Side-chain replacements in a nanobody against a DUF4440 protein

The target is a DUF4440 domain-containing protein from Hypocreales.

Target sequence: MGEPKKGTILARNKEGTLEASALLWRALTSDKPETFRKYVTKDAVLAEPDRRVYSPKTEPTLDEYIEDDYEPWTAYKIHGEPEFVEIDMMASALTYRVTAWKLKGGEMVATEGWCSSVFRQGPGGDWRCCCHHMAKI

Starting nanobody, numbered sequentially along the chain: EVQLVESGGGLVQAGGSLGLSCSASGLLVSLAGMGWYRQAPGKQREFVARISKRGYLFYADTVKGRFTISRDNAKNTVYLQMNSLKPEDTAVYYCSSRLPNGPRYWGQGTLVTVSS

In silico complex, binder last:
């Protein structure tokens, strides 16, 4: 399936999804929890490269993890075009390869991974991440 | 060894105010996520308020605007100021702490009863 025809609902939803992915990565690179809550749904599930999963039902909760434990990525690079999947009119997914860096002990440490990010359209027409998994290569 | 000791619970009339304290030992409240939870009879423990390690404040919708969480790093103590109390606020209130990537600790609880 090639690029959606310009001006269609599918093309508009793909654009919204790609924008939401960029905003998700703004949140993942931010040291401010309010940025995360802005672009990620309240019921979201986050699976980290360290093989831990965080959600409203986990211990710690996702909110606690983001507030107290989370160390933001310093930089990232998405490789190539993300693979887009329309799930339905108001839900979508992207799969992509990423390199992300963290500053550890004064050194920039790279993590290579595959990401799947799932997005849901809210009542106002905005797309927000409701599931994000980064699997380390 | 981490210990959290709540105090300040008691009986109060609806519309009144009450201040709770949580004195911590075995950790520094300035380095932990600190919070208040409550449990009414026959109900699950629920979140009330949290102050993050970095000082961000969070409140359950049911208490927003009426309750204030704060901490005093010099006294190693966390507070919950409860105003405009309602009978629905009746519960045992628990202090909670969690160091980054560490386990959660709980106090013994302090009973707050709000009468009509």
């Amino acid at each position: 399936m090639g690029e959606p025809k310009k001006g269609t609902i599918l093309a508009r939803n793909k654009e919204g999804t790609l924008e939401a992915s960029a905003l998700l990565w703004r949140a993942l690179t931010s040291d401010k929890p309010e940025t995360f809550r802005k672009y990620v749904t309240k019921d979201a599930v986050l699976a980290e490269p360290d093989r831990r999963v965080y959600s409203p039902k986990t211990e710690p909760t996702l909110d606690e993890y983001i507030e107290d434990d989370y160390e933001p990525w310093t930089a990232y690079k998405i490789h190539g075009e993300p693979e887009f999947v329309e799930i339905d009119m108001m839900a979508s997914a992207l799969t992509y390869r990423v390199t992300a860096w963290k500053l550890k002990g004064g050194e920039m440490v790279a993590t290579e991974g595959w990401c799947s990010s799932v997005f849901r359209q809210g009542p106002g027409g905005d797309w927000r991440c409701c599931c994000h998994h980064m699997a380390k290569i | 060894e981490v210990q959290l000791v709540e105090s300040g619970g008691g009986l109060v009339q609806a519309g009144g105010s009450l201040g709770l304290s949580c004195s911590a030992s075995g950790l520094l409240v300035s380095l932990a996520g600190m919070g208040w939870y409550r449990q009414a009879p026959g109900k699950q423990r629920e979140f009330v308020a949290r102050i993050s390690k970095r000082g961000y404040l969070f409140y359950a919708d049911t208490v927003k605007g009426r309750f204030t969480i704060s901490r005093d790093n010099a006294k190693n103590t966390v507070y919950l100021q409860m105003n405009s109390l309602k009978p629905e606020d009746t519960a045992v209130y628990y202090c909670s702490s969690r160091l980054p990537n560490g386990p959660r600790y709980w106090g013994q609880g302090t009973l707050v009863t709000v009468s009509s």

The structures here are computed rather than measured, so every effect on binding should be read as a prediction.

Replacing binder Phe58 with Arg in CDR2 is predicted to stabilize the complex. The phenyl ring rests against target Arg37 and Glu67, whereas arginine forms salt bridges with target Asp63 and Glu67, which apparently outweigh its closeness to the positive Arg37. Binder Arg50 and Arg98 also gain salt bridges to target Asp68. This mutant becomes the reference, the best design so far, on which further replacements are made and judged.

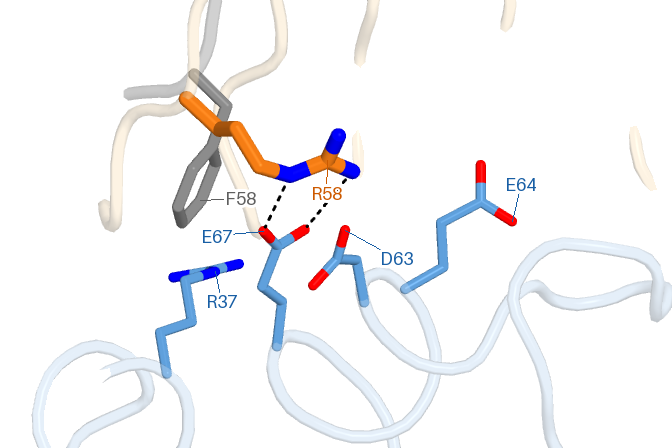
Phe58 to Arg, with the old side chain gray, the new one orange, and target Arg37, Asp63, Glu64 and Glu67 blue. The close-ups each come from a single predicted structure, whose polar contacts are dashed; the text follows the consensus of the predictions, so the two can differ.

Changing binder Arg58, Arg98 and Arg104 all to Tyr is predicted to destabilize the complex severely. In the reference, Arg58 pairs with target Asp63 and Glu67, while in CDR3 Arg98 pairs with target Asp68 and Asp69, and Arg104 with target Glu59 and Glu64. The mutant cannot be placed reliably on the target, probably because neutral rings cannot supply this charge pairing.

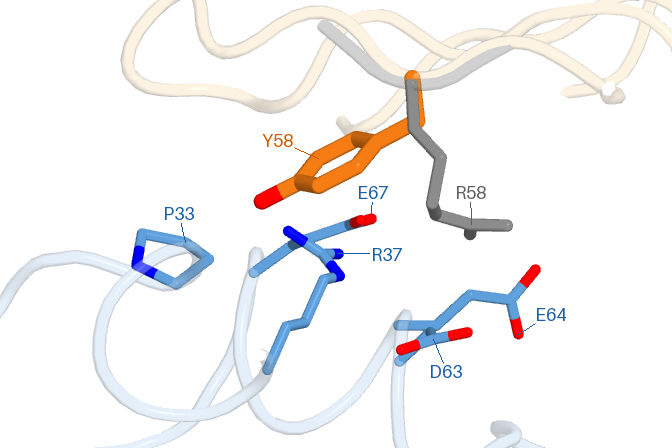
Arg58 to Tyr, laid onto the reference pose near target Arg37, Asp63 and Glu67.

On its own, binder Arg104 to Tyr is predicted to destabilize the complex. Tyrosine still lies against target Glu59 and Glu64 and hydrogen-bonds to Glu64, but the salt bridges are gone. Contact alone seems a poor substitute for charge here.

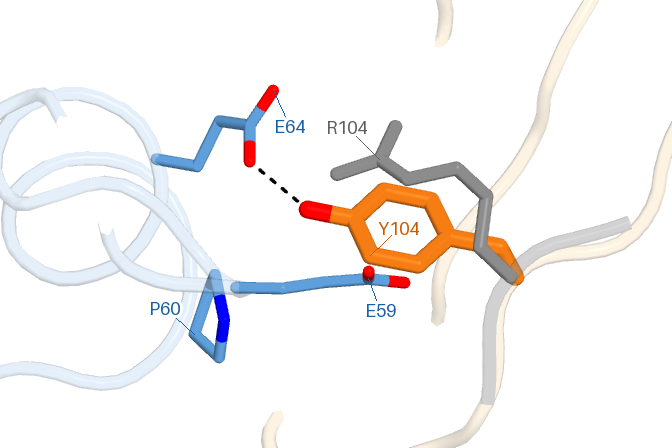
Arg104 to Tyr beside target Glu59, Pro60 and Glu64.

A CDR3 mutant combining Pro100 to Arg, Asn101 to Asp and Arg104 to Ile is predicted to destabilize the complex. Arg100 approaches the like-charged target Arg51, Asp101 gives up the backbone hydrogen bond to target Asp69, and Ile104 finds no lasting partner. Binder Arg98 loses its salt bridges too. New contacts from binder Lys53 to target Asp68 and Asp69 evidently do not compensate.

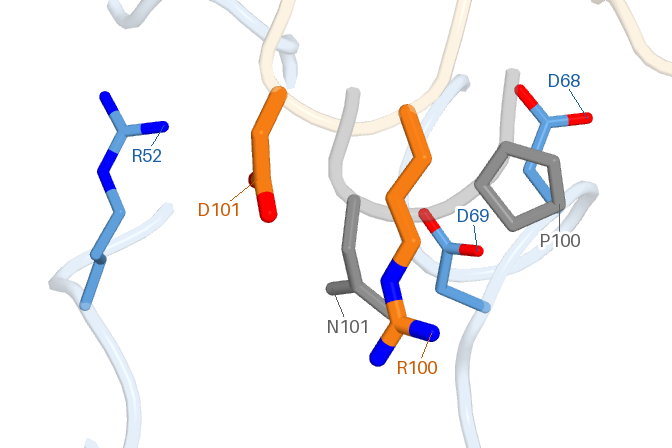
Asn101 to Asp and Pro100 to Arg near target Arg52, Asp68 and Asp69.

For binder Arg104 to Glu, the prediction is a strongly destabilized complex. No dependable binding geometry emerges, but repulsion is a likely cause, since a carboxylate replaces the cation that paired with target Glu59 and Glu64.

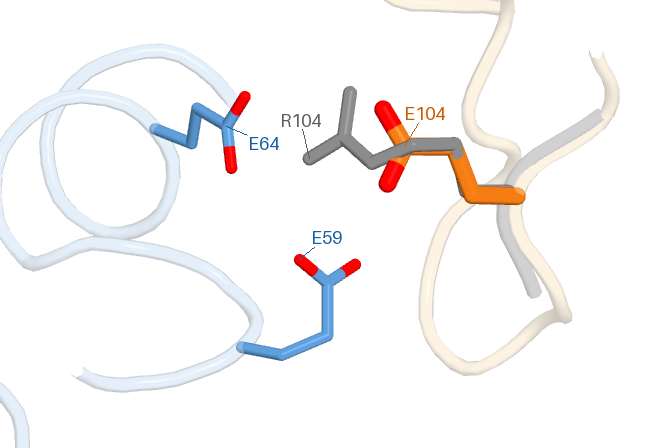
Arg104 to Glu, laid onto the reference pose beside target Glu59 and Glu64.

Together, binder Ser52 to Arg and Pro100 to Lys are predicted to destabilize the complex greatly. The small Ser52 of CDR2 sits against target Glu67, while Pro100 only grazes target Asp68 and Asp69. The mutant's placement is uncertain, so crowding at position 52 is a conjecture, but extra positive charge does not automatically suit this acidic surface.

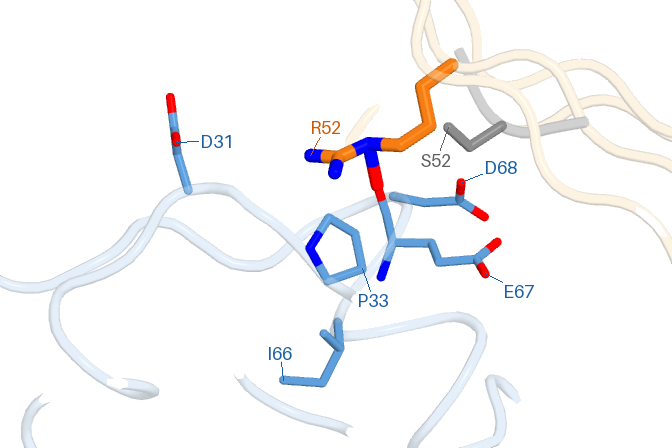
Ser52 to Arg among target Asp31, Pro33, Ile66, Glu67 and Asp68.

The CDR2 pair Arg50 to Gln and Arg54 to Lys is predicted to destabilize the complex. Arg50 forms salt bridges with target Glu64, Glu67 and Asp68, where glutamine offers only hydrogen bonds to Glu67 and Asp68. Lys54 gains a salt bridge to target Asp31, which probably cannot make up for the charge lost beside the acidic helix.

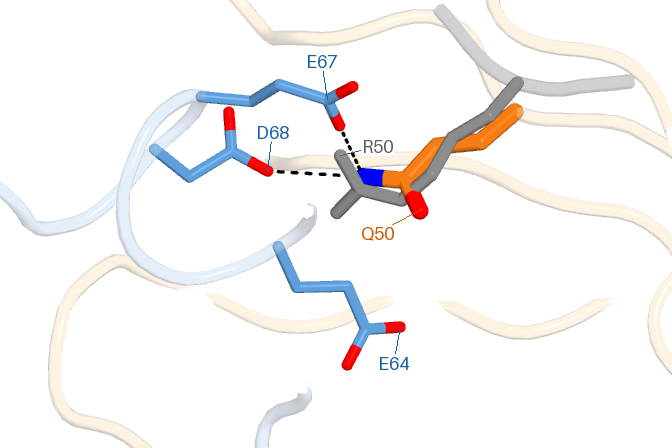
Arg50 to Gln facing target Glu64, Glu67 and Asp68.

With binder Tyr56 to Arg and Arg104 to Lys, a large destabilization is predicted. Tyr56 of CDR2 lies against target Pro33 and hydrogen-bonds to the backbone of target Asp31. Arginine may suit the proline less well than a ring does, and lysine may not span target Glu59 and Glu64 as Arg104 does. The mutant has no trustworthy pose, and either replacement could be responsible.

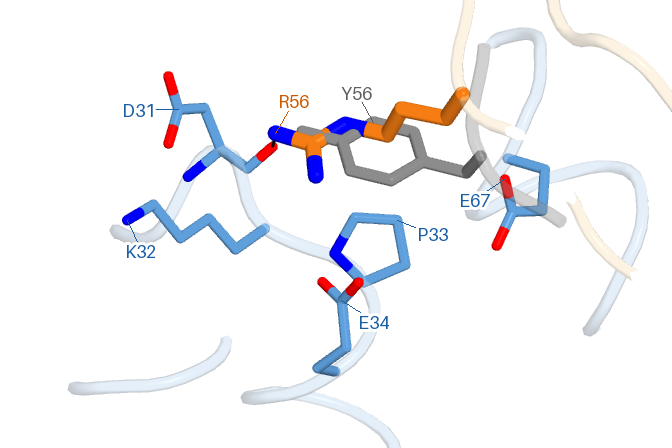
Tyr56 to Arg near target Asp31, Lys32, Pro33 and Glu34.

Binder Gly33 to Ser in CDR1, combined with Asn101 to Arg, is predicted to leave stability about the same. Serine turns a marginal contact with target Asp68 into a hydrogen bond, and Arg101 retains target Asp69 while adding a salt bridge to target Glu71. Losses elsewhere may cancel these gains, including the hydrogen bond from binder Tyr37 to target Glu64. Neither replacement is kept.

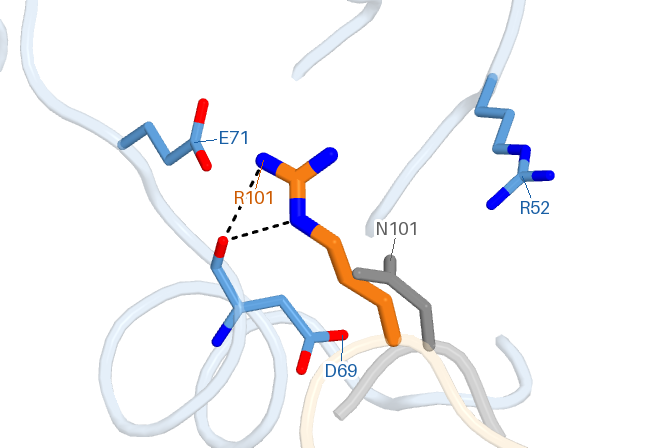
Asn101 to Arg beside target Arg52, Asp69 and Glu71.

Little change in stability is predicted for binder Pro100 to Glu. Glutamate makes fuller contact than proline with target Asp69, despite their like charges, and binder Asn101 loses its hold on that residue. The contacts do not explain why this is tolerated. The reference keeps proline.

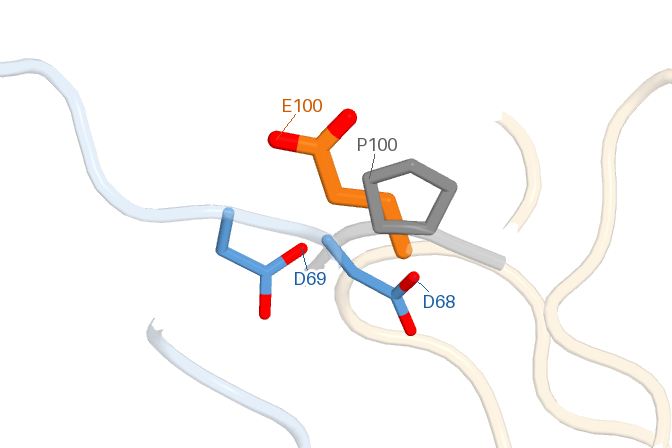
Pro100 to Glu next to target Asp68 and Asp69.

Binder Ser52 to Pro is predicted to destabilize the complex. Either residue touches target Glu67, but the neighboring contacts shift: binder Tyr56 leaves target Asp31 and Pro33, while binder Lys53 and Arg54 settle against target Asp68 and Pro33, respectively. Proline's constrained backbone may reshape CDR2 unfavorably.

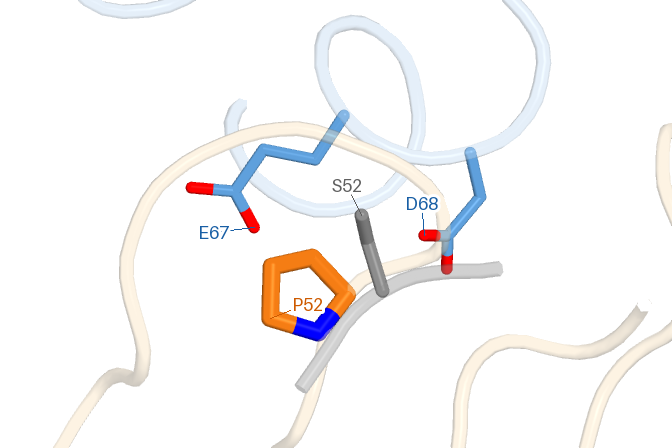
Ser52 to Pro beside target Glu67 and Asp68.

A mutant carrying binder Leu31 to Ile, Lys53 to Val and Tyr56 to Phe is predicted to stabilize the complex. Position 31 in CDR1 makes no persistent contact before or after, and position 53 only brushes target Asp68. Phe56 keeps a ring against target Pro33 but lacks the hydrogen bond to target Asp31. These contacts neither account for the gain nor single out a replacement. All three enter the reference.

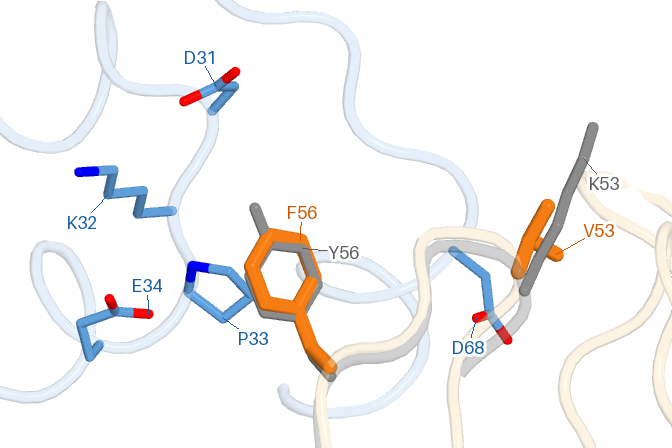
Tyr56 to Phe and Lys53 to Val near target Asp31, Pro33 and Asp68.

Pairing binder Arg50 to Lys with Leu99 to Glu is predicted to stabilize the complex. Lysine preserves the salt bridges to target Glu67 and Asp68, and touches target Glu64 without bridging to it. Position 99 in CDR3 has no lasting target contact in either form. Binder Val53 now rests on target Asp68, and binder Asn101 hydrogen-bonds to target Arg51, so the benefit may be indirect. Both replacements are carried forward.

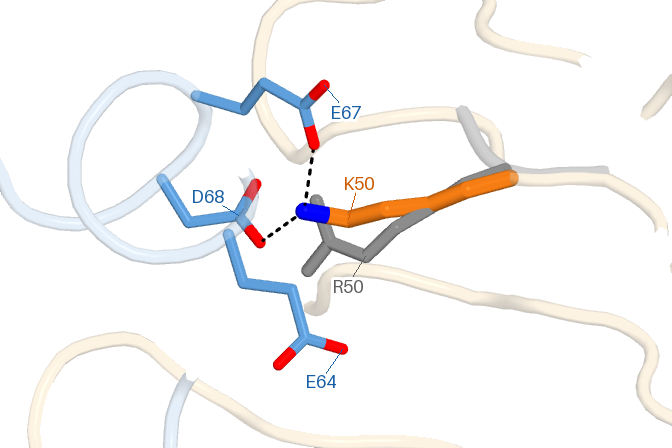
Arg50 to Lys facing target Glu64, Glu67 and Asp68.

Binder Gly33 to Arg with Ser52 to Pro is predicted to destabilize the complex sharply. Gly33 lies just within reach of target Asp68, and Ser52 meets target Glu67. The model finds no convincing arrangement for the mutant. Proline was already unfavorable alone, and arginine may need more room than glycine leaves.

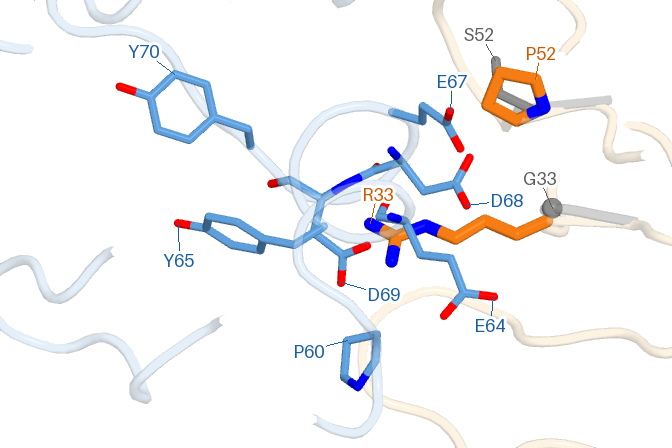
Gly33 to Arg and Ser52 to Pro, laid onto the reference pose near target Glu64, Glu67 and Asp68.

When binder Lys50 to Glu accompanies Asn101 to Gln, the complex is predicted to be greatly destabilized. Its geometry is unresolved, but Glu50 would presumably repel target Glu67 and Asp68, the lysine's former partners. The longer Gln101 might also disturb the hydrogen bonds to target Arg51 and Asp69.

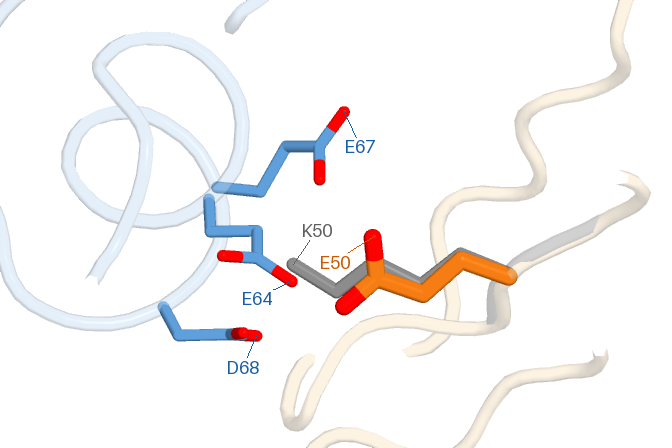
Lys50 to Glu, laid onto the reference pose by target Glu64, Glu67 and Asp68.

Binder Ser52 to Asp and Arg58 to Lys are jointly predicted to destabilize the complex severely. Both original residues contact target Glu67, and the mutant has no reliable fit. Aspartate would bring a negative charge beside that glutamate, while lysine may not reproduce arginine's broad contact with target Asp63 and Glu67.

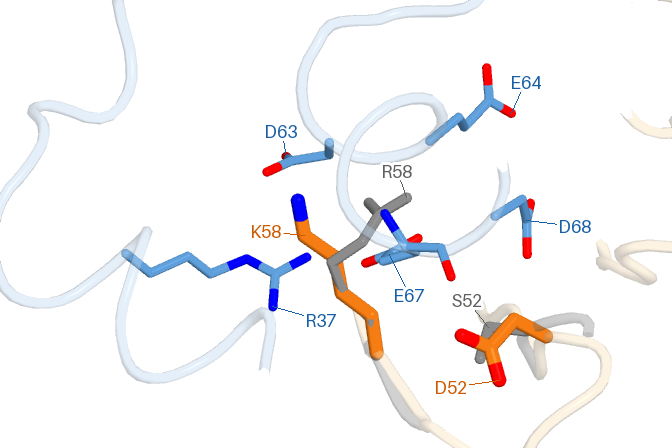
Arg58 to Lys and Ser52 to Asp, laid onto the reference pose near target Arg37, Asp63 and Glu67.

The single replacement of binder Lys50 with Tyr is predicted to destabilize the complex. The ring lies against target Glu64 and Glu67 and hydrogen-bonds to target Asp68, but the lysine's salt bridges vanish, as does that between binder Arg98 and Asp68. As with glutamine, a neutral side chain appears insufficient here.

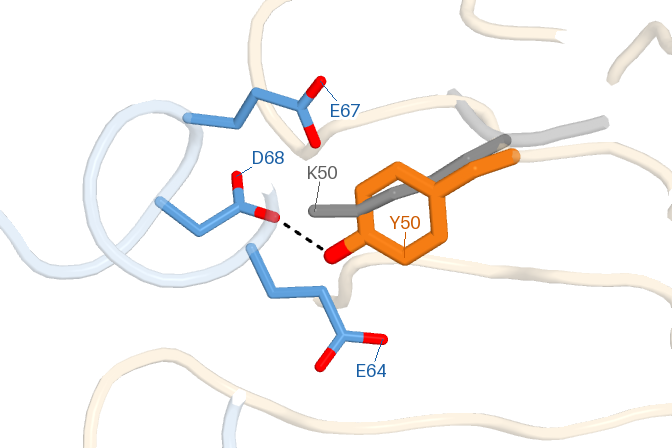
Lys50 to Tyr facing target Glu64, Glu67 and Asp68.

The best design overall carries Leu31 to Ile, Arg50 to Lys, Lys53 to Val, Tyr56 to Phe, Phe58 to Arg and Leu99 to Glu. It is predicted to form a far more stable complex than the starting nanobody.

Final sequence: EVQLVESGGGLVQAGGSLGLSCSASGLLVSIAGMGWYRQAPGKQREFVAKISVRGFLRYADTVKGRFTISRDNAKNTVYLQMNSLKPEDTAVYYCSSREPNGPRYWGQGTLVTVSS

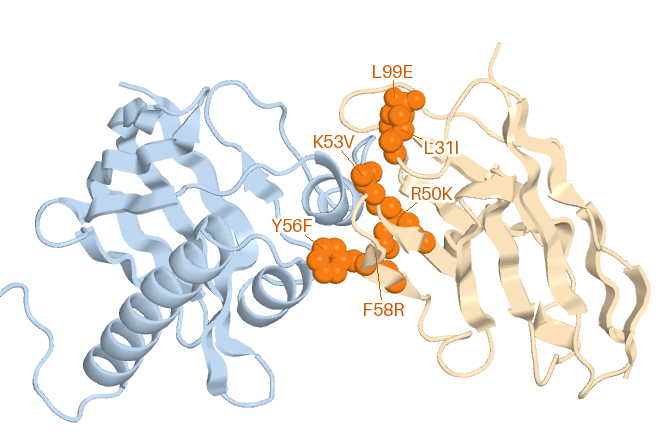
The final complex, with the target pale blue, the binder pale orange and side chains that differ from the start as orange spheres.

The predictions favor a binder that places positive charges precisely against the target's acidic stretch from Glu59 to Asp69. Binder Arg58 faces target Asp63 and Glu67, and Lys or Arg at binder position 50 meets target Glu67 and Asp68. In CDR3, Arg98 pairs with target Asp68 and Asp69, and Arg104 with target Glu59 and Glu64. Around these, the favored binder keeps an aromatic ring at position 56 against target Pro33, a small serine at 52, and framework Tyr37 hydrogen-bonded to target Glu64. Binder positions 100 and 101 tolerate some variation.

The predictions disfavor neutral and especially acidic residues at binder positions 50 and 104, as well as proline at 52. Charged residues at 52 also look risky, although they appear only alongside other replacements. Where a positive charge sits seems to matter more than how many the binder carries.